The target is a serine/threonine protein kinase from leotiomyceta, possibly just one domain of it.

Target sequence: MAFLGALESALAHLHNLGLAHNDLNPANILISETGMPVLIDFDSCRPIGQRLLHSRGTPGWTDESDSWDTSEIRHDTFAIEKIRGWLDEQLKVVGPTL

Starting minibinder sequence: MSEEEKAEEALKSILASVMIYLYNKEEKKYDGSQKKTLKKVFERRKKKVEELKEKYKDNEVLKEKFEVMLKMIDEVLKELEQ

Backbone model:
């Protein structure tokens, strides 16, 4: 879908610059005038491979089995799949009203 | 992609904006400028859902999804009017 597609594109651009966000979750997404997502709150953003000192993402949106030793693309890709699952779950609730 | 799949994808995109608003509304104190922007977005989203509802009026499953979505958007717009 276009909403997640725009978010994925923003992450891909960040990753191409050698950075990972490391704290993607709905609180760090704004809705723009076009209705599309804008990433915010780059406090946890670090060069890929750089040590993370006290950032571990936001509970509920992270792979808790992950070490969180370093800034990694997989932190962002896991979070976006959690967001996709969350939205997919809400669509089921909207659909089957009986 | 079928026409019905396009309608489902449009619904998912609209739902995403609703869910982001609902997730953040208690923690974020949206100022007047932010509320004005959100109102415009959700007014456009409402118009889009109404168009989809008319286009797929003979598909009872999709029609029901659009009706629930309209109710959700109307509640968002009501909150933004305060």
């Amino acid at each position: 879908m276009a909403f997640l597609g725009a978010l994925e594109s923003a992450l891909a651009h960040l990753h191409n610059l050698g950075l990972a966000h490391n704290d993607l979750n709905p609180a760090n997404i704004l809705i723009s005038e076009t209705g599309m997502p804008v990433l915010i709150d780059f406090d946890s953003c670090r060069p890929i491979g750089q040590r993370l000192l006290h950032s571990r993402g936001t509970p509920g949106w992270t792979d808790e089995s992950d070490s969180w030793d370093t800034s990694e693309i997989r932190h962002d890709t896991f979070a976006i799949e959690k967001i996709r699952g969350w939205l997919d779950e809400q669509l089921k609730v909207v659909g089957p009203t009986l | 992609m079928s026409e019905e799949e396009k309608a489902e994808e449009a619904l998912k995109s609209i739902l995403a904006s609703v869910m982001i608003y609902l997730y953040n509304k208690e923690e974020k104190k949206y100022d007047g400028s932010q509320k004005k922007t959100l109102k415009k977005v959700f007014e456009r989203r409402k118009k889009k859902v109404e168009e989809l509802k008319e286009k797929y009026k003979d598909n009872e499953v999709l029609k029901e999804k659009f009706e629930v979505m309209l109710k959700m958007i109307d509640e968002v717009l009501k909150e933004l009017e305060q």

All structures and all gains or losses in binding described here are computed predictions, not measurements.

## Design 1: S13D

Ser13, in the binder's first helix, only grazes the target's Met1, Ala2 and Phe3. With S13D, engagement with the target is predicted to intensify, and this design becomes the baseline.

Asp13 rests against the target's Met1 and Ala2 and hydrogen-bonds to the backbone of Ala2 and Phe3. Backbone NH groups at the start of a helix often lack partners, so a carboxylate probably suits this spot.

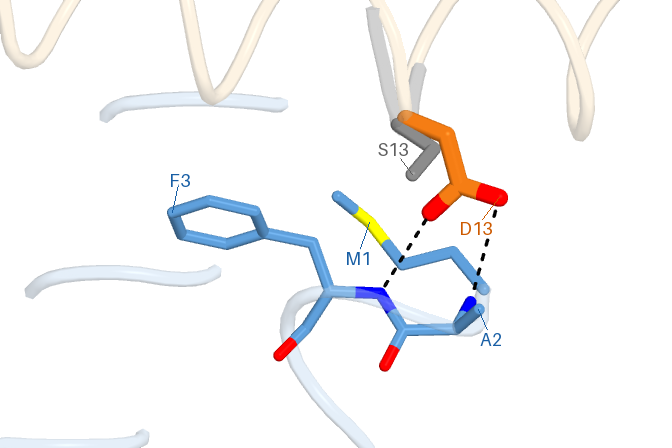
S13D beside the target's Met1, Ala2 and Phe3, with the old side chain gray, the new one orange and target residues blue. These views use one predicted model apiece and draw its polar contacts as dashes; the discussion ignores those that don't recur across predictions.

## Design 2: K12R

The binder's neighboring Lys12 touches the target's Met1 and Leu91 and forms a salt bridge with Asp88. For K12R, the computed outcome is flat, so the baseline stays.

Arg12 makes the same contacts, salt bridge included. One long, positive side chain apparently serves as well as the other.

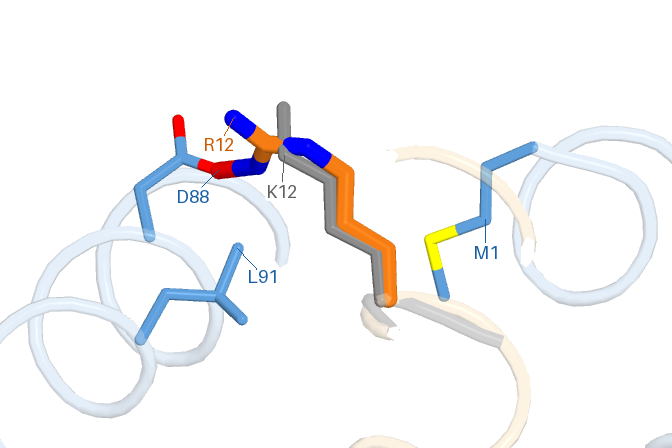
K12R with the target's Met1, Asp88 and Leu91.

## Design 3: V41R

Val41, in the binder's second helix, sits against the target's Ile31, Glu33 and Gly35. With V41R installed, the design is expected to be a far inferior binder, and the change is dropped.

The complex cannot be placed reliably, so there are no new contacts to interpret. Arginine might seem a natural partner for the target's Glu33, but it may be too bulky for the space valine fills.

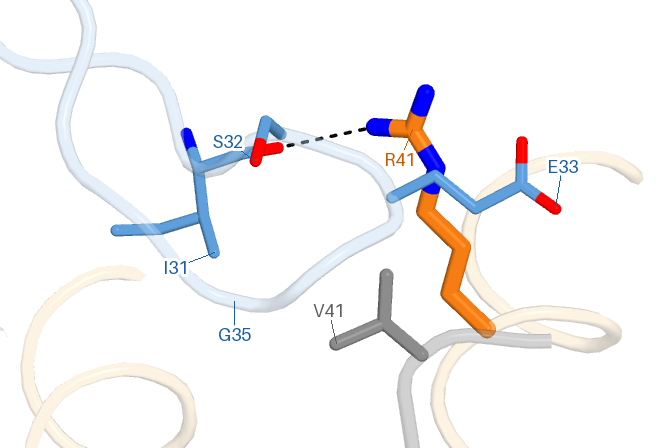
V41R with the target's Ile31, Ser32, Glu33 and Gly35.

## Design 4: L38F

Leu38, also in the binder's second helix, leans on the target's Ile31. In the prediction, L38F performs on a par with the baseline, which keeps its leucine.

Phe38 meets the same Ile31. The ring finds no additional partner, which may be why its extra size brings no benefit.

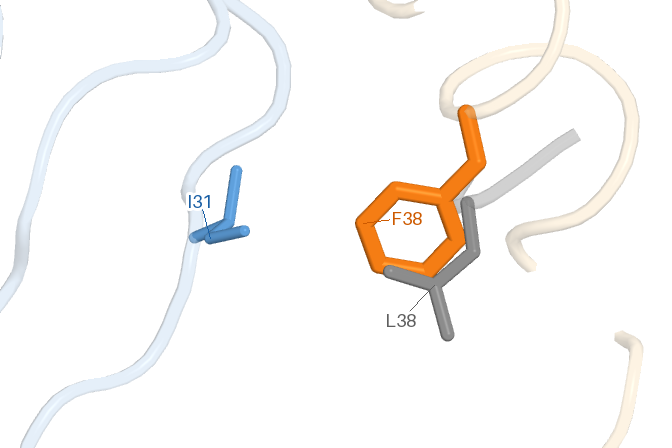
L38F next to the target's Ile31.

## Design 5: V68K

Val68, in the binder's third helix, contacts the target's Val94. The V68K form is predicted to perform better than the baseline and replaces it, carrying S13D along.

Lys68 exchanges that nonpolar contact for hydrogen bonds to the backbone of the target's Gln90 and Lys92. These lie where a target helix ends, and exposed carbonyls there plausibly welcome a positive amine. The binder's Lys12 also shifts, leaving the target's Met1 and Leu91 for Leu87 and coming near Arg84.

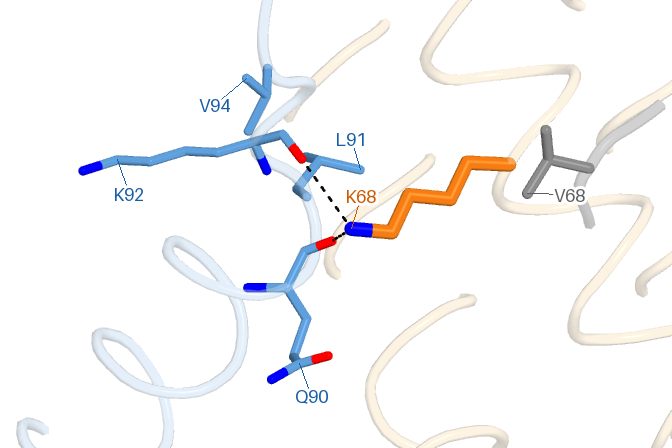
V68K with the target's Gln90, Leu91, Lys92 and Val94.

## Design 6: M19L

Met19, in the binder's first helix, lies across the target's Trp86, Leu87 and Gln90. M19L is computed to be unfavorable for binding and is not kept.

Leu19 reaches the same residues, so the contacts alone do not explain the loss. Flexible, unbranched methionine may follow this surface more closely than leucine can.

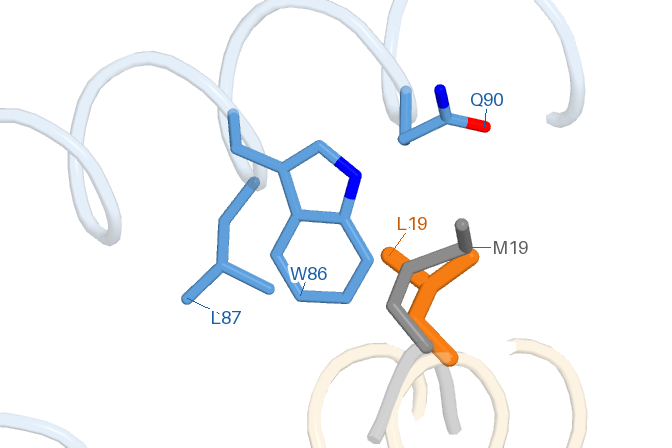
M19L against the target's Trp86, Leu87 and Gln90.

## Design 7: A16L

The binder's Ala16 nestles among the target's Phe3, Leu4 and Leu87. The A16L variant's predicted engagement fades sharply, and alanine stays.

Leu16 keeps those partners and adds the target's Ile83, while the binder's Leu11 loses touch with the target's Leu91. Leucine suits the hydrophobic surroundings chemically, but it probably crowds a spot where the helices approach closely. Touching more residues need not mean fitting better.

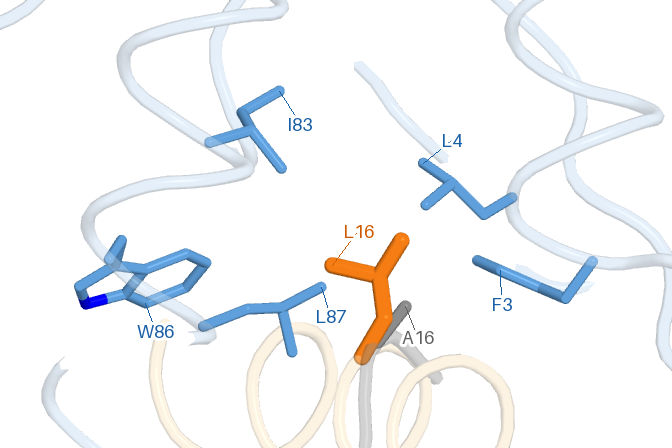
A16L among the target's Phe3, Leu4, Ile83, Trp86 and Leu87.

## Design 8: K12L

The binder's Lys12 now touches the target's Leu87 and pairs with Asp88, while lying near the like-charged Arg84. The computed outcome of K12L is level with the baseline, so lysine is retained.

Leu12 cannot form the salt bridge, but it settles against the target's Leu4 and Leu87. Hydrophobic contact and relief from repulsion by Arg84 may together offset the lost charge pair.

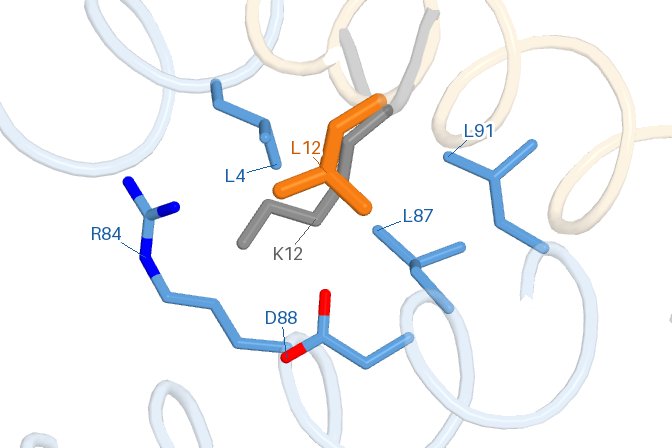
K12L with the target's Leu4, Arg84, Leu87, Asp88 and Leu91.

## Design 9: I20L

Ile20, in the binder's first helix, meets a hydrophobic patch formed by the target's Phe3, Ile29 and Ile31. With I20L installed, the design is expected to be an inferior binder, and the baseline holds.

Leu20 covers the same patch and also touches the target's Pro26, so the contacts offer no clear cause. Since the two residues are isomers, the preference may come from where the side chain branches.

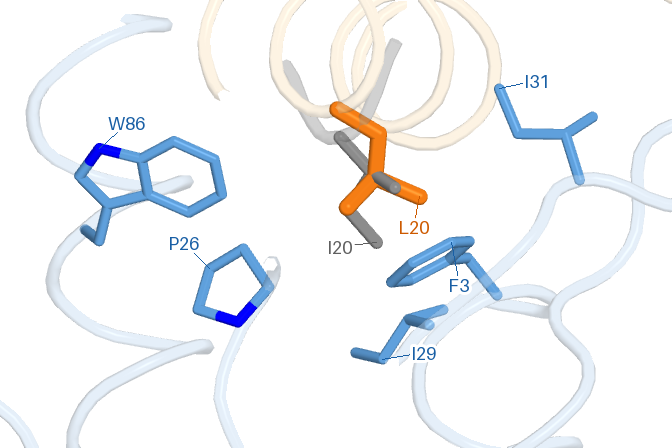
I20L with the target's Phe3, Pro26, Ile29, Ile31 and Trp86.

## Design 10: K12S

This change puts serine in place of the binder's Lys12, which contacts the target's Leu87 and Asp88 near Arg84. K12S is predicted to perform worse than the baseline and is set aside.

Ser12 touches only the target's Met1. Like leucine, it removes both the salt bridge and the repulsion, but it probably has too little nonpolar surface to compensate.

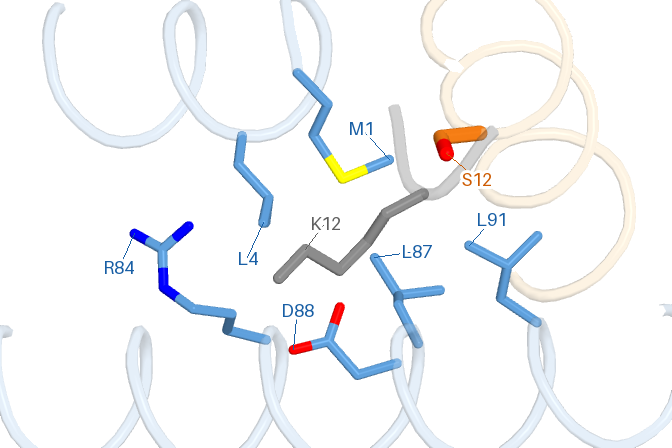
K12S with the target's Met1, Leu4, Arg84, Leu87, Asp88 and Leu91.

## Design 11: K12H

Here histidine replaces the binder's Lys12, the partner of the target's Leu87 and Asp88. The K12H form is modelled as binding less well than the baseline, so lysine remains.

His12 touches the target's Met1 and Leu91 and hydrogen-bonds to Asp88. Histidine is mostly uncharged at neutral pH, and this bond is likely a poor substitute for a salt bridge.

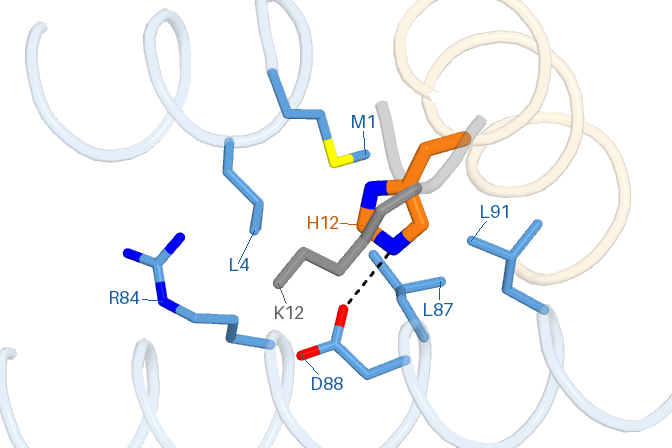
K12H with the target's Met1, Leu4, Arg84, Leu87, Asp88 and Leu91.

## Design 12: K65V

Lys65, in the binder's third helix, makes only glancing contact with the target's Leu91 and Val93. K65V is predicted to be neutral for binding and is not carried forward.

The binder shifts on the target, and Val65 meets Val94 and Leu98 in the target's tail. Nonpolar contacts with a potentially mobile tail may be worth little, or the shift may cancel their benefit.

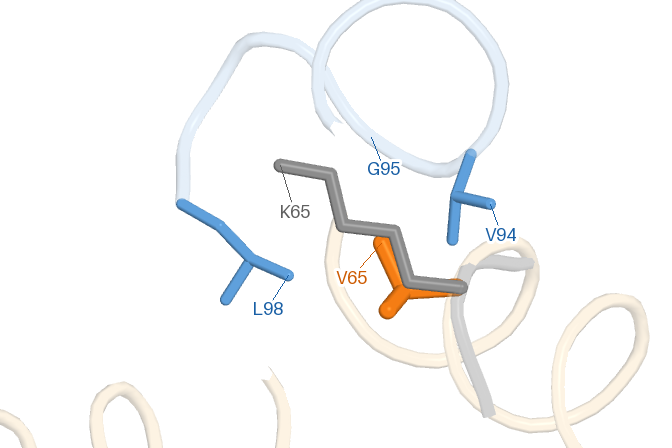
K65V with the target's Val94, Gly95 and Leu98, the old binder laid onto the new pose.

## Design 13: D13S

The binder's Asp13 rests on the target's Ala2 and Phe3 and hydrogen-bonds to the backbone of Phe3 and Leu4. With D13S, which restores the starting residue, engagement is predicted to fade sharply. Aspartate stays.

Ser13 still bonds to the target's backbone, at Ala2 and Phe3, but the packing disappears, as does the salt bridge between the binder's Lys12 and the target's Asp88. Together with the first design, this suggests that a charged carboxylate caps the target helix better than a hydroxyl.

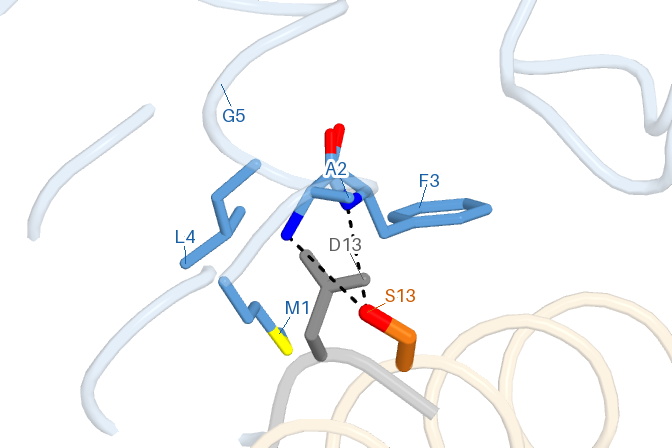
D13S with the target's Met1, Ala2, Phe3, Leu4 and Gly5.

## Design 14: K12N

Asparagine now takes the place of the binder's Lys12, which touches the target's Leu87 and pairs with Asp88. The computed outcome of K12N is negative for binding, and the baseline is unchanged.

Asn12 contacts the target's Met1 and Leu91 but makes no bond to Asp88. As with serine and histidine, the neighboring Asp13 loses its hydrogen bond to the target's Leu4. The position seems to need either a long, positive side chain or a hydrophobic one.

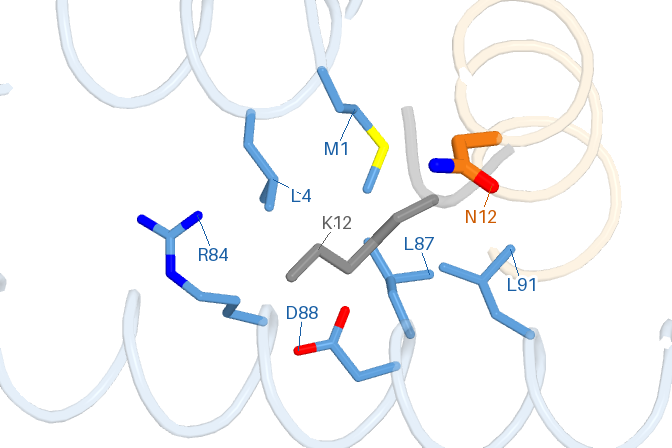
K12N with the target's Met1, Leu4, Arg84, Leu87, Asp88 and Leu91.

## Design 15: N24A

Asn24, late in the binder's first helix, hydrogen-bonds to the backbone of the target's Pro26. With N24A installed, the design is expected to be a superior binder, and it becomes the baseline, retaining S13D and V68K.

Ala24 gives up the bond and sits against the target's Ala27. The binder's Glu27 also reaches that alanine, and its Tyr21 meets the target's Ile31. A small, helix-favoring residue probably lets this stretch settle closer, outweighing the lost hydrogen bond.

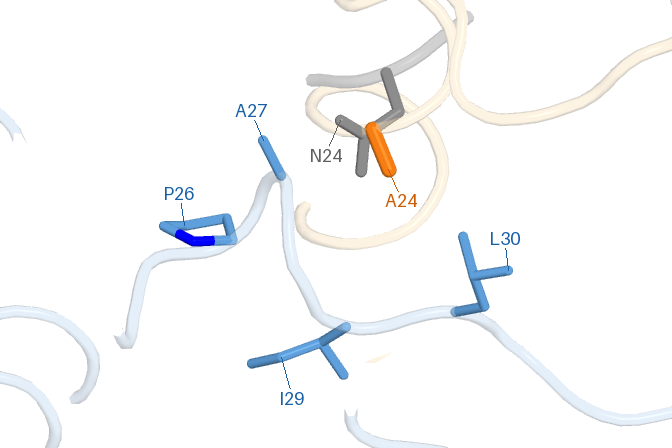
N24A with the target's Pro26, Ala27, Ile29 and Leu30.

## Design 16: Y30F

Tyr30, in the loop after the binder's first helix, lies against the target's Leu30 and hydrogen-bonds to the backbone of Ile31. Y30F is predicted to perform far worse than the baseline and is discarded.

Phe30 keeps no consistent contact with the target, the binder shifts, and its Lys12 loses the salt bridge to the target's Asp88. Only a hydroxyl has been removed, so its bond to the target strand likely anchors the loop.

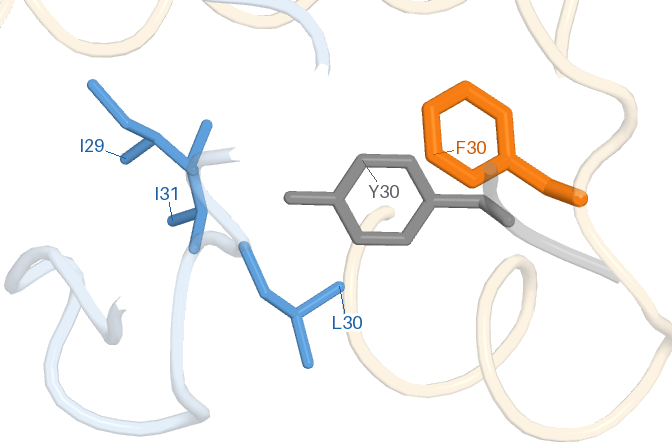
Y30F with the target's Ile29, Leu30 and Ile31.

## The resulting binder

The best design overall is S13D+N24A+V68K. It is predicted to bind far better than the starting minibinder, with a confidently modelled interface.

Final sequence: MSEEEKAEEALKDILASVMIYLYAKEEKKYDGSQKKTLKKVFERRKKKVEELKEKYKDNEVLKEKFEKMLKMIDEVLKELEQ

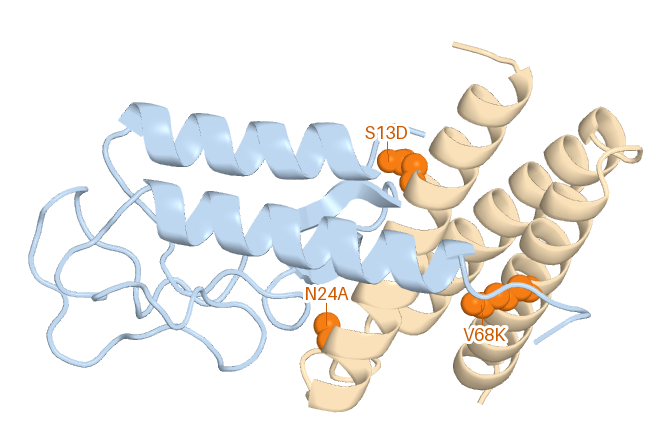
The whole final complex, with the target pale blue, the binder pale orange and the side chains that differ from the start as orange spheres.

## What this target wants

The predictions favor a closely fitted first helix over the target's hydrophobic surface of Phe3, Leu4, Ile29, Trp86 and Leu87. On the binder, that means small alanine at 16, flexible methionine at 19 and beta-branched isoleucine at 20, with alanine at 24 beside the target's Ala27. The binder's Leu15 and Tyr23 also line the interface, though neither is varied here.

Around this core, the predictions favor polar groups that meet the target's backbone: the binder's Asp13 at the start of one target helix, Lys68 at the end of another, and the Tyr30 hydroxyl at a strand. Binder position 12 accepts lysine or arginine to pair with the target's Asp88, or leucine to contact its Leu4 and Leu87. Phenylalanine at 38 and valine at 65 are tolerated without computed gain.

The largest predicted losses come from leucine at 16, arginine in place of Val41, serine at 13 and removal of the Tyr30 hydroxyl. The predictions also argue against leucine at 19 or 20, and against serine, histidine or asparagine at 12.